Side-chain swaps in a minibinder against bacterial GrpE

The target is the bacterial protein GrpE: MDKERHQEIEEKEEEKKALADDEGNELEESNSQDEEEEKTLEELKEENKTLSDKMMRALAETENIRKRFFKEKKDAEIYGGTKLARDLLSVLDNLNRALESIDDEMRQSQNAFLEGIELTKKELLNTFSNHEIEELAPEEGEKFDPKFHQAMFEGPHPSIEKGKIIQVMANGFTIGDRLLRAAQVGVSSGVIDNNQENREA

The starting design is an 85-residue minibinder: HSHMSRDEEMLERIFGYVREFIYQLAEILRELKAERAEMPDGSPDAIRTDQYIRYVRSYIIMLLPAYRMIGASLDEFADIIELLQ

Structure prediction before any mutation:
């Protein structure tokens, strides 16, 4: 403590002449004063352990925050396009309606125009796929799943059992692992037994 | 009312769909540009919004020449053509 001097002018010294051994030499006259102003070796060890434990907890918390930040950033990158994708689904539905209404005669007479429409649909779907937006294209006979499908009607069917899809009216879409739009389907209310009823006529 | 041929009726329907596509896309583009104007340059939101503007612009650009090739005038789309700039 007291020592000073080195170097400075002393250099003070840091130290201390005497104090070659460092640190331990100033203990003699200082029984009560050392106890009041300087911490014991055991107190310093306890503080060091406490600070080390706090540092380890802070490091662990920093890593947990870093992991949450990367997940939130990834989610924002994937899901930030949800509003645009929903708005573009209306355009896609209209493109599909236009293409479904065309017969072979019209396709032959207006080929360049219809190719422009088909190219636009293809580019829109490609952009969707590049941004993790994928079609949900259920098939007839597939089990209805209310998590991904919306039943627009229910009706009997000659061969498809109750609770299975009998018609697909519009494909659904996902963005990442979230639902963007449910597939719009018709669902079987049960099988019609037309063969048994007709045999009795 | 008047007797339209099947081909004339189908053509008018398809022209109506394409016109509707172009107007829908133009409305989306206007909205994106309005949002972009409120964003600092270089921000993550601005970069993403600029990418969306490029996509929607490209869809309109692909539809306009097809519409013109069938003999339709592009005069009704003059405001939209300006918006593409």
């Amino acid at each position: 403590m007291d020592k000073e001097r080195h170097q400075e002018i002393e250099e003070k010294e840091e130290e201390k002449k005497a104090l070659a051994d460092d640190e331990g030499n100033e203990l003699e006259e200082s029984n009560s004063q050392d106890e009041e102003e300087e911490k014991t070796l055991e107190e310093l060890k306890e503080e060091n352990k406490t600070l080390s434990d706090k540092m380890m907890r802070a490091l662990a918390e920093t890593e947990n925050i870093r992991k949450r930040f990367f997940k939130e950033k990834k989610d924002a990158e994937i899901y930030g396009g949800t509003k645009l994708a929903r708005d573009l689904l209306s355009v896609l539905d209209n493109l599909n309606r236009a293409l479904e209404s065309i017969d072979d005669e019209m396709r032959q007479s207006q080929n360049a125009f219809l190719e422009g429409i088909e190219l636009t649909k293809k580019e829109l779907l490609n952009t969707f796929s590049n941004h993790e937006i994928e079609e949900l294209a259920p098939e007839e006979g597939e089990k209805f799943d209310p998590k991904f499908h919306q039943a627009m009607f229910e009706g009997p069917h000659p061969s498809i059992e109750k609770g299975k899809i009998i018609q697909v009216m519009a494909n659904g879409f996902t963005i990442g692992d979230r639902l963007l739009r449910a597939a719009q389907v018709g669902v079987s209310s049960g099988v019609i037994d037309n063969n048994q009823e007709n045999r009795e006529a | 009312h008047s007797h339209m041929s099947r081909d004339e009726e189908m053509l008018e329907r398809i022209f109506g769909y394409v016109r509707e596509f172009i107007y829908q896309l133009a409305e989306i583009l206007r909205e994106l540009k309005a949002e972009r104007a409120e964003m600092p340059d270089g921000s993550p939101d601005a970069i993403r919004t600029d990418q969306y503007i490029r996509y929607v612009r490209s869809y309109i650009i692909m539809l306009l020449p097809a519409y013109r090739m069938i003999g339709a005038s592009l005069d009704e789309f003059a405001d939209i053509i300006e918006l593409l700039q």

The site is a mostly helical stretch of GrpE running from G80 to H131. It offers nonpolar side chains such as L84, L88, V91, L95, M106, F113 and I117, interspersed with polar ones such as K83, D87, N94, T127 and the loop residue D103. The binder meets it with two helices. Helix 1 runs from around target M106 past V91 to K83, and helix 2 returns from target L84 and H131 toward F113.

All structures and outcomes here come from computational prediction rather than measurement, and real binding may differ. Each variant is compared with the parent sequence, meaning the best design up to that point. Swaps always refer to binder residues.

1. I'd call L11K/Y17E/Y55H a loser for predicted binding, by a wide margin. In the parent sequence, binder L11 rests against target M106 and Q110, binder Y17 covers target A98, and binder Y55 lies against target T127 and hydrogen-bonds to target H131. The variant cannot be placed reliably on the target, so its contacts are unknown. Putting charges at two packing positions is plausibly costly, as is shrinking the ring at 55, but the three effects cannot be separated.

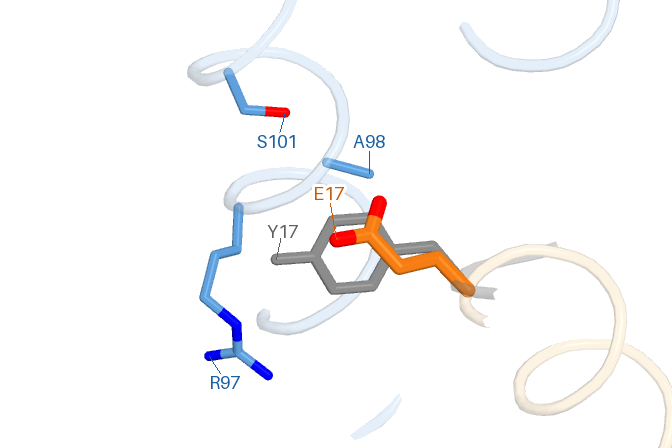
Y17E is shown near target R97, A98 and S101, with the old side chain gray, the new one orange and the target's residues blue. In every panel, a dashed line is a polar contact in that particular model; the text follows the consensus of the predictions, so the two can differ.

2. The I14A variant's predicted binding far outperforms the parent sequence. The isoleucine, on helix 1, contacts target M106 and F113, while the alanine sits against target I102 and F113. Other contacts shift too: binder D7 reaches target M106, binder M69 reaches target F113, and binder F21 trades target A98 for V91. A reasonable inference is that the branched isoleucine is too bulky here, and that a methyl group lets the helix settle more comfortably. I14A is carried forward.

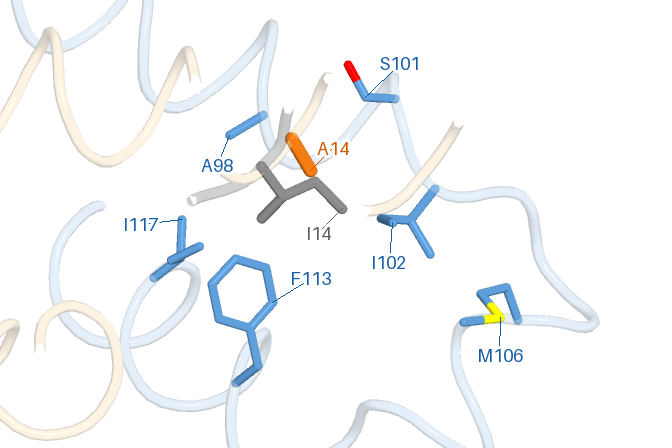
I14A is shown among target A98, I102, M106 and F113.

3. If I28V/R48Y is made, the binder is expected to bind the target much worse. Binder I28 leans on target D87, and the shorter valine holds no lasting contact. On helix 2, binder R48 only grazes target G80, whereas the tyrosine lies against target E77 and hydrogen-bonds to it. At the far end of the interface, binder L11 loses target Q110 and binder M69 loses target F113. The pair may shift the whole binder a little, at a cost the new hydrogen bond does not repay.

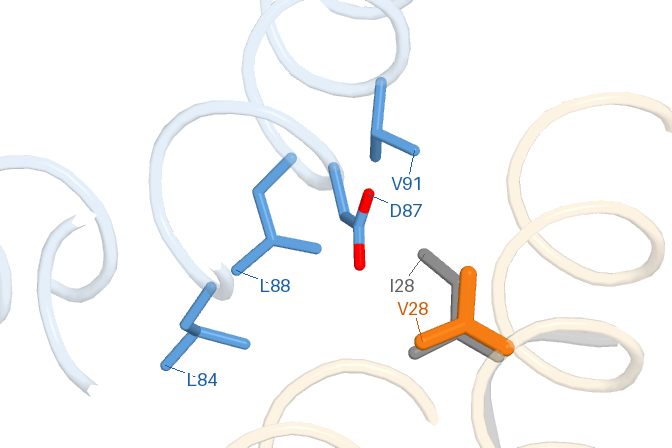
I28V is shown beside target L84, D87, L88 and V91.

4. For A14Q/F15Q/V18A, the computed result is a large loss of binding relative to the parent sequence. All three original side chains, on helix 1, touch target F113. Binder A14 also meets target I102, and binder V18 meets target I117. No dependable bound arrangement emerges for the variant. Glutamine probably crowds position 14, in keeping with variant 2, while alanine at 18 would remove nonpolar surface, though no single swap can be blamed.

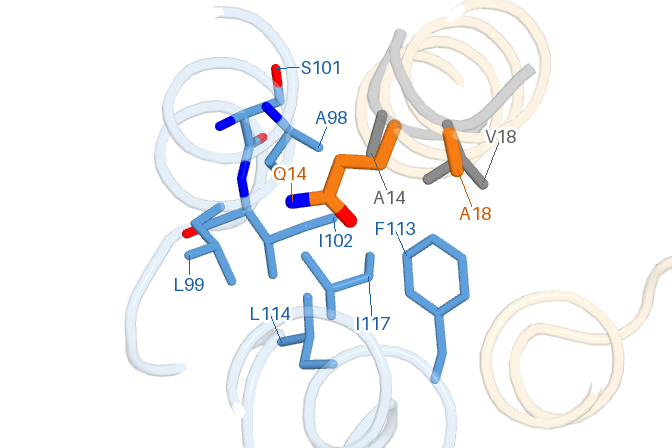
A14Q and V18A are laid onto the earlier design's pose, near target A98, I102, F113 and I117.

5. I'd call L25A/Y55Q a heavy loser for modelled binding. In the parent sequence, binder L25 on helix 1 meets target V91, and binder Y55 on helix 2 meets target T127 and H131. The variant's placement is too uncertain to read contacts from. Alanine lacks leucine's reach, and glutamine can hydrogen-bond but has no broad aromatic face. Both variants that replace Y55 fare badly, which suggests that the tyrosine matters, although each includes other swaps.

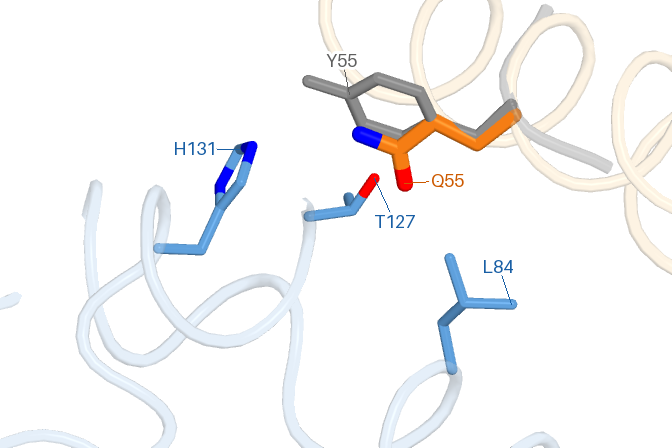
Y55Q is laid onto the earlier design's pose, beside target L84, T127 and H131.

6. The M69A variant's predicted binding parallels the parent sequence. The methionine, on helix 2, lies across target A112 and F113. Alanine only brushes target A112, while nearby binder A66 gains contact with target G116. The long side chain seems dispensable, perhaps because a closer approach of the helix makes up for it. The parent sequence keeps M69.

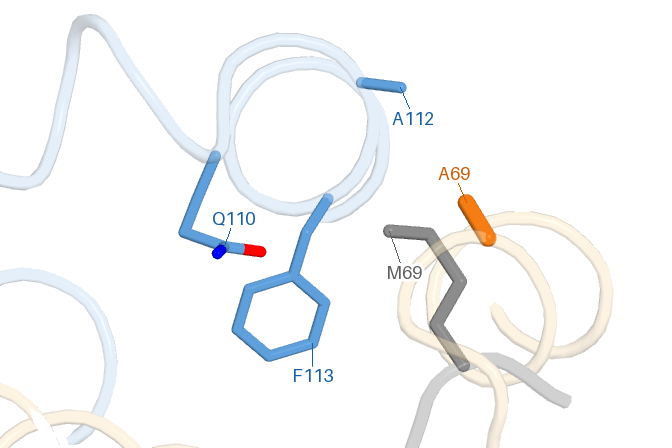
M69A is shown next to target Q110, A112 and F113.

7. If Q24L/E31R/I70Y is made, the binder is predicted to bind far worse. Binder Q24 hydrogen-bonds to target S90 and N94 and rests on target V91. Leucine cannot form those bonds and hardly reaches these residues. E31R trades a salt bridge with target K83 for one with target D87, leaving a like charge nearby either way. The tyrosine at 70 adds contact with target Q110 and a hydrogen bond to the backbone of target F113, while binder M69 loses its contact there. The lost bonds at 24 and the added bulk at 70 are both plausible causes.

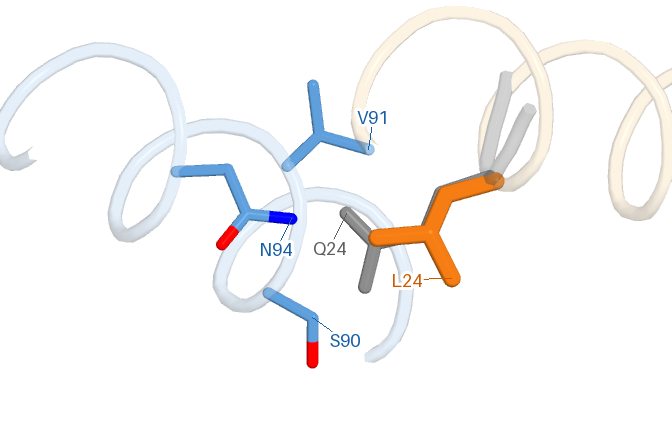
Q24L is shown facing target S90, V91 and N94.

8. For F15Q/I70S, the computed result is a gain in binding over the parent sequence. Both positions touch target F113 before and after, one from each helix. With the smaller, polar side chains in place, binder L11 also reaches target F113 and binder A66 meets target G116, while binder M69 slips off target F113. Less bulk around this ring may let the helices fit better, but the credit belongs to the pair. F15Q also appears in variant 4, a reminder that a losing combination does not condemn each member. Both swaps join I14A in the parent sequence.

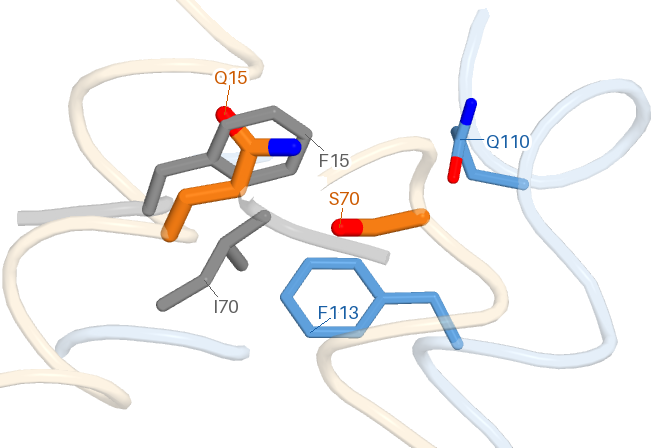
I70S and F15Q are shown near target Q110 and F113, with the old binder laid onto the new pose.

9. I'd call L11M/Y59F/M69V neutral for predicted binding. Methionine at 11 keeps leucine's contacts with target M106, Q110 and F113, and valine at 69 still meets target A112. Phenylalanine at 59 gives up the hydrogen bond to target T127, but stays against target E123 and L124 and adds L88. The ring therefore seems to matter more than its hydroxyl. None of these swaps is kept.

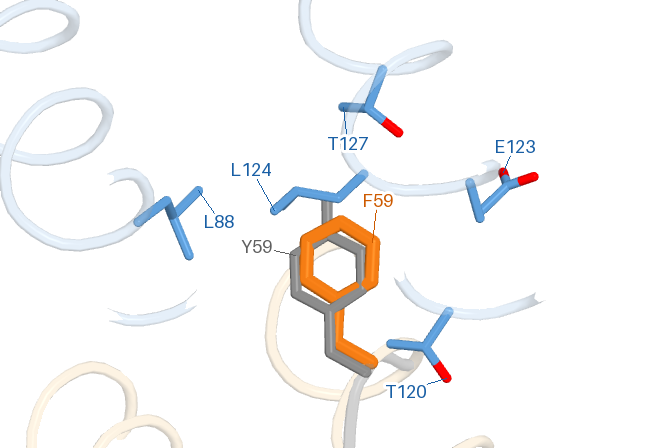
Y59F is shown among target L88, T120, E123, L124 and T127.

10. The Q51N variant's modelled binding is on a par with the parent sequence. Binder Q51, on helix 2, only skims target H131, and the shorter asparagine has no stable partner. This position appears to lie at the rim, with little to lose. The parent sequence is unchanged.

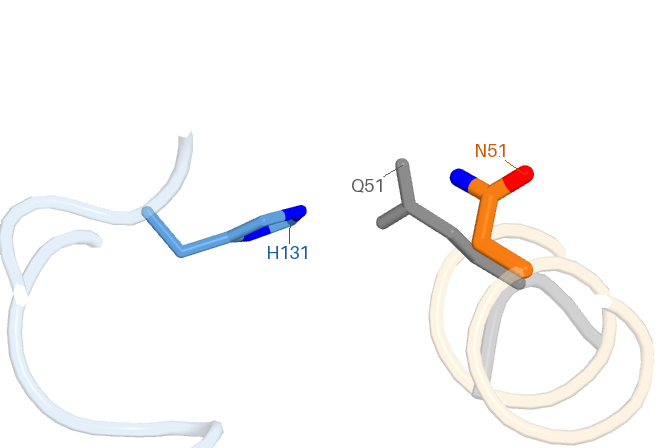
Q51N is shown near target H131.

11. If M10Q/F21A/M69A is made, the binder is expected to bind better. Glutamine at 10 keeps methionine's contacts with target S101, I102, D103 and M106, and adds hydrogen bonds to the side chain and backbone of target D103. Binder F21 presses on target V91 and L95, which alanine scarcely reaches, and position 69 stays against target A112. On helix 2, binder Y59 gains target L88 and binder M62 gains target T120. The new bonds may help, or removing the ring may let its neighbours close in. All three swaps are carried forward.

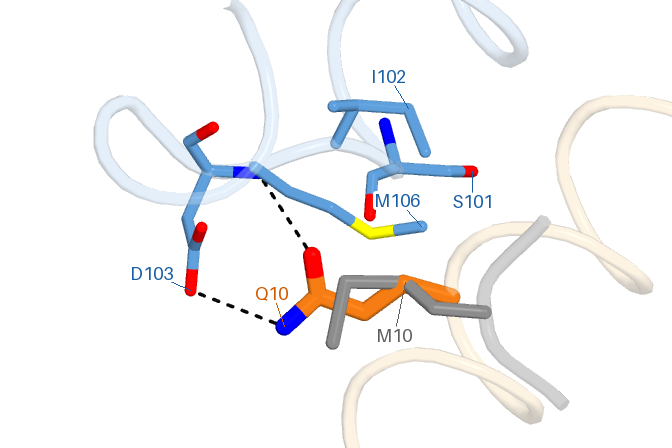
M10Q is shown against target S101, I102, D103 and M106.

12. For Q15S/Y17F/Y67W, predicted binding comes out at parity with the parent sequence. Serine at 15 retains only a trace of glutamine's contact with target F113, and tryptophan at 67 loses tyrosine's faint touch on the same residue. Phenylalanine at 17 covers target N94, R97 and A98 just as tyrosine does, so this hydroxyl also looks optional. The swaps are not kept.

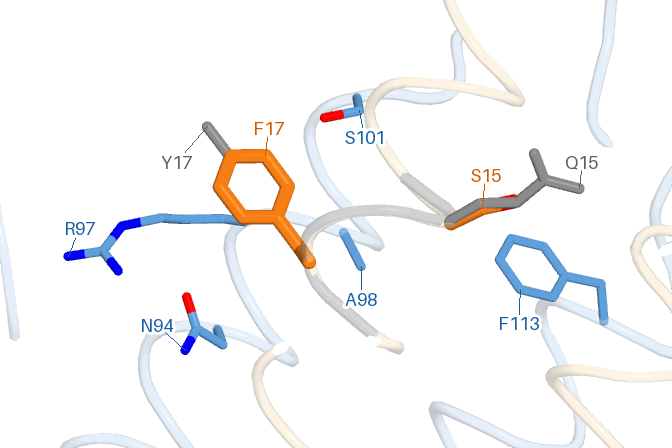
Y17F and Q15S are shown with target N94, R97, A98 and F113.

13. I'd call Q10L/R13L/L63I neutral for computed binding. Leucine at 10 loses the hydrogen bonds to target D103 and touches only target M106. Leucine at 13 meets target S101 as arginine does, and isoleucine at 63 keeps target T120 while exchanging target L95 for I117. Unless the other swaps compensate, the hydrogen bonds at position 10 contribute little. The parent sequence stands.

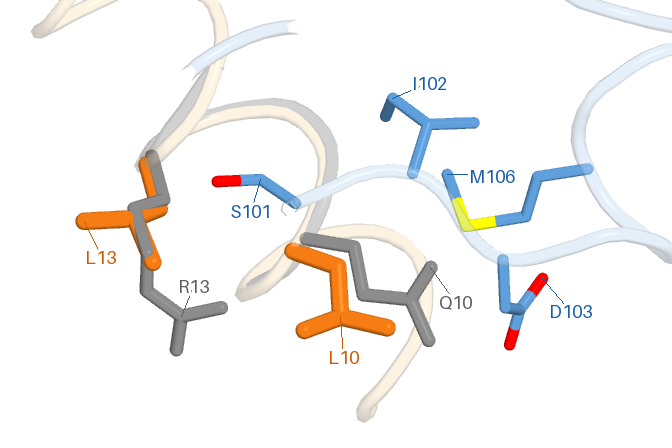
Q10L and R13L are shown beside target S101, I102, D103 and M106.

14. The R48N variant's predicted binding matches the parent sequence, and the swap is not kept. Neither side chain holds a lasting contact with the target, and binder Y52 loses target G81 at no evident cost. Arginine itself seems unnecessary here, so any harm from R48Y in variant 3 more likely comes from adding the tyrosine.

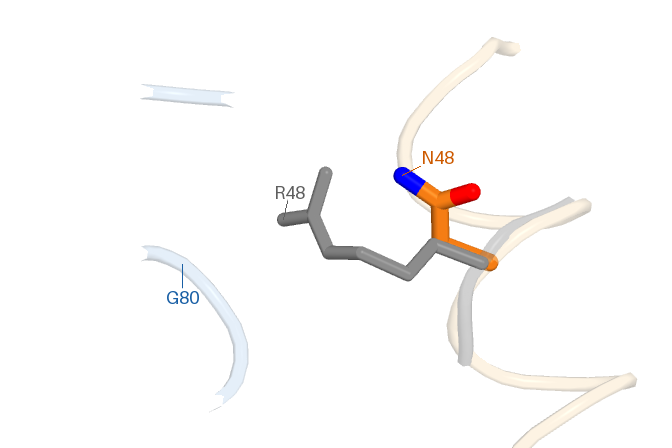
R48N is shown near target G80.

15. If Q10M/D45E/Y67F is made, the binder is expected to bind about equally well. Methionine at 10 touches target D103 and M106 without glutamine's hydrogen bonds. Position 45 stays off the target, and either ring at 67 only grazes target F113. This comes close to a simple reversal of M10Q. Since M69A alone is neutral in variant 6, F21A becomes the likeliest source of the gain in variant 11, though it is not tested alone. The parent sequence is retained.

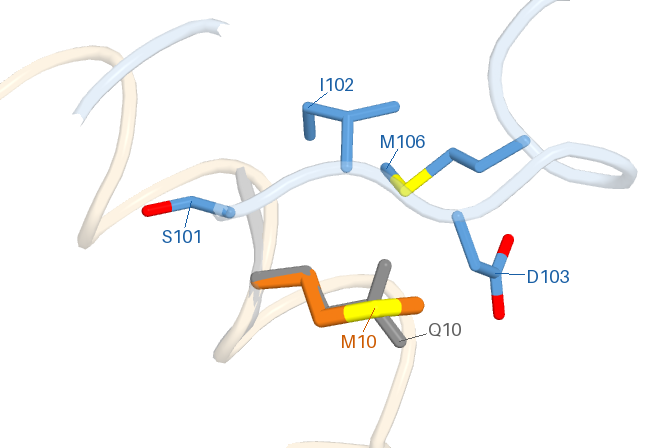
Q10M is shown with target S101, I102, D103 and M106.

16. For Q10M/I28A, the modelled result is binding level with the parent sequence, which stays in place. Methionine again gives up the hydrogen bonds to target D103. Alanine at 28 leaves target D87 and just brushes target L84, which binder L32 now contacts. A small residue is thus tolerated at 28. That points toward R48Y as the trouble in variant 3, with the caution that the parent sequences differ.

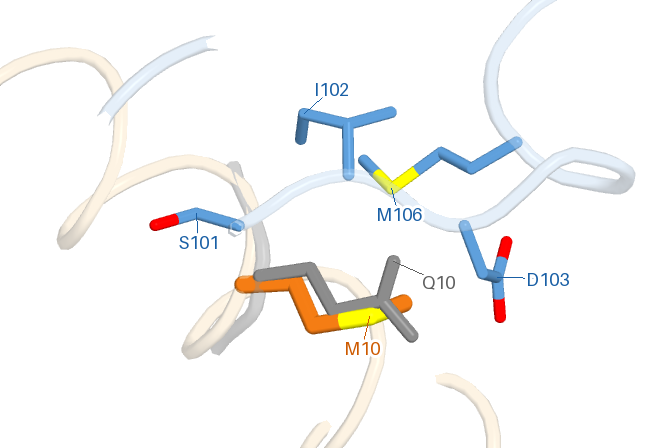
Q10M is shown alongside target S101, I102, D103 and M106.

17. I'd call Q10K neutral for predicted binding. Lysine replaces the hydrogen bonds to target D103 with a salt bridge and stays against target M106, but loses target S101 and I102. Binder D7 also ends up near the like charge of target D103. These effects may cancel, or the position may simply be permissive, as the leucine and methionine variants suggest. The swap is not kept.

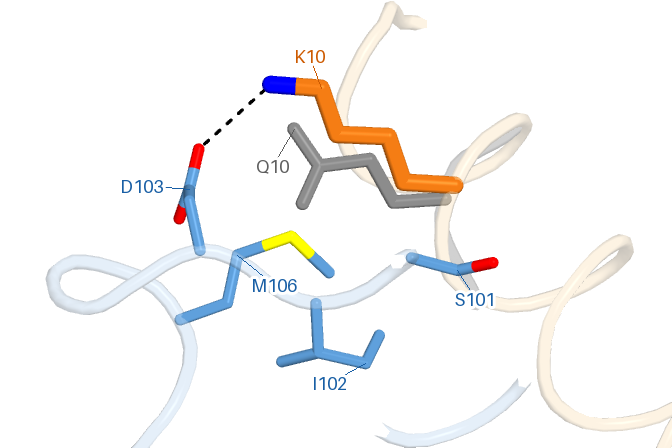
Q10K is shown near target S101, I102, D103 and M106.

The best design overall is variant 11, which carries M10Q/I14A/F15Q/F21A/M69A/I70S. It has a confidently modelled interface and ranks far above the start in predicted binding.

Its sequence is: HSHMSRDEEQLERAQGYVREAIYQLAEILRELKAERAEMPDGSPDAIRTDQYIRYVRSYIIMLLPAYRASGASLDEFADIIELLQ

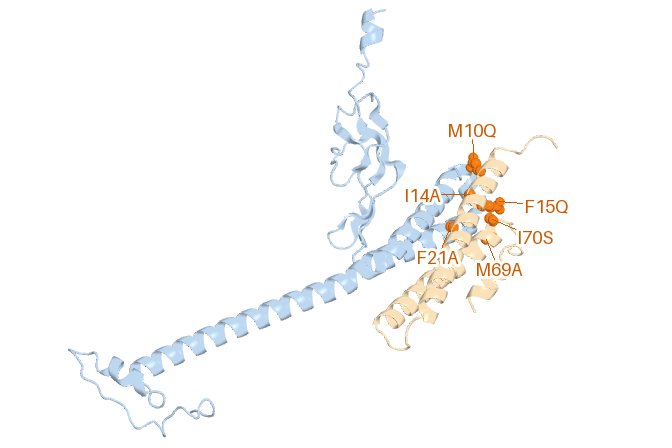
The final complex is shown with the target pale blue, the binder pale orange and the side chains that differ from the start as orange spheres.

What, then, does GrpE want from a binder? The predictions favor small side chains at several points of close approach. The clearest case is alanine at binder position 14, facing target A98, I102 and F113. Less directly, they favor alanine at 21 and the pairing of glutamine at 15 with serine at 70 around target F113.

They also favor keeping the residues that appear to carry the interface, although the evidence comes from combined swaps. These are nonpolar side chains at binder positions 11, 18 and 25, against target M106, F113, I117 and V91, and aromatic rings at 17 and 59, where the hydroxyl is optional. Binder Q24 supplies a hydrogen bond to target N94, and binder Y55 supplies one to target H131. Binder positions 10, 51, 67 and 69 are more forgiving.

The predictions argue against bulk at 14 and, more tentatively, against charges at 11 and 17, tyrosine at 48 or 70, leucine at 24, charge reversal at 31, and trimming 18, 25 or 55. On this target, they seem to reward the fit of both helices more than any added hydrogen bond or salt bridge.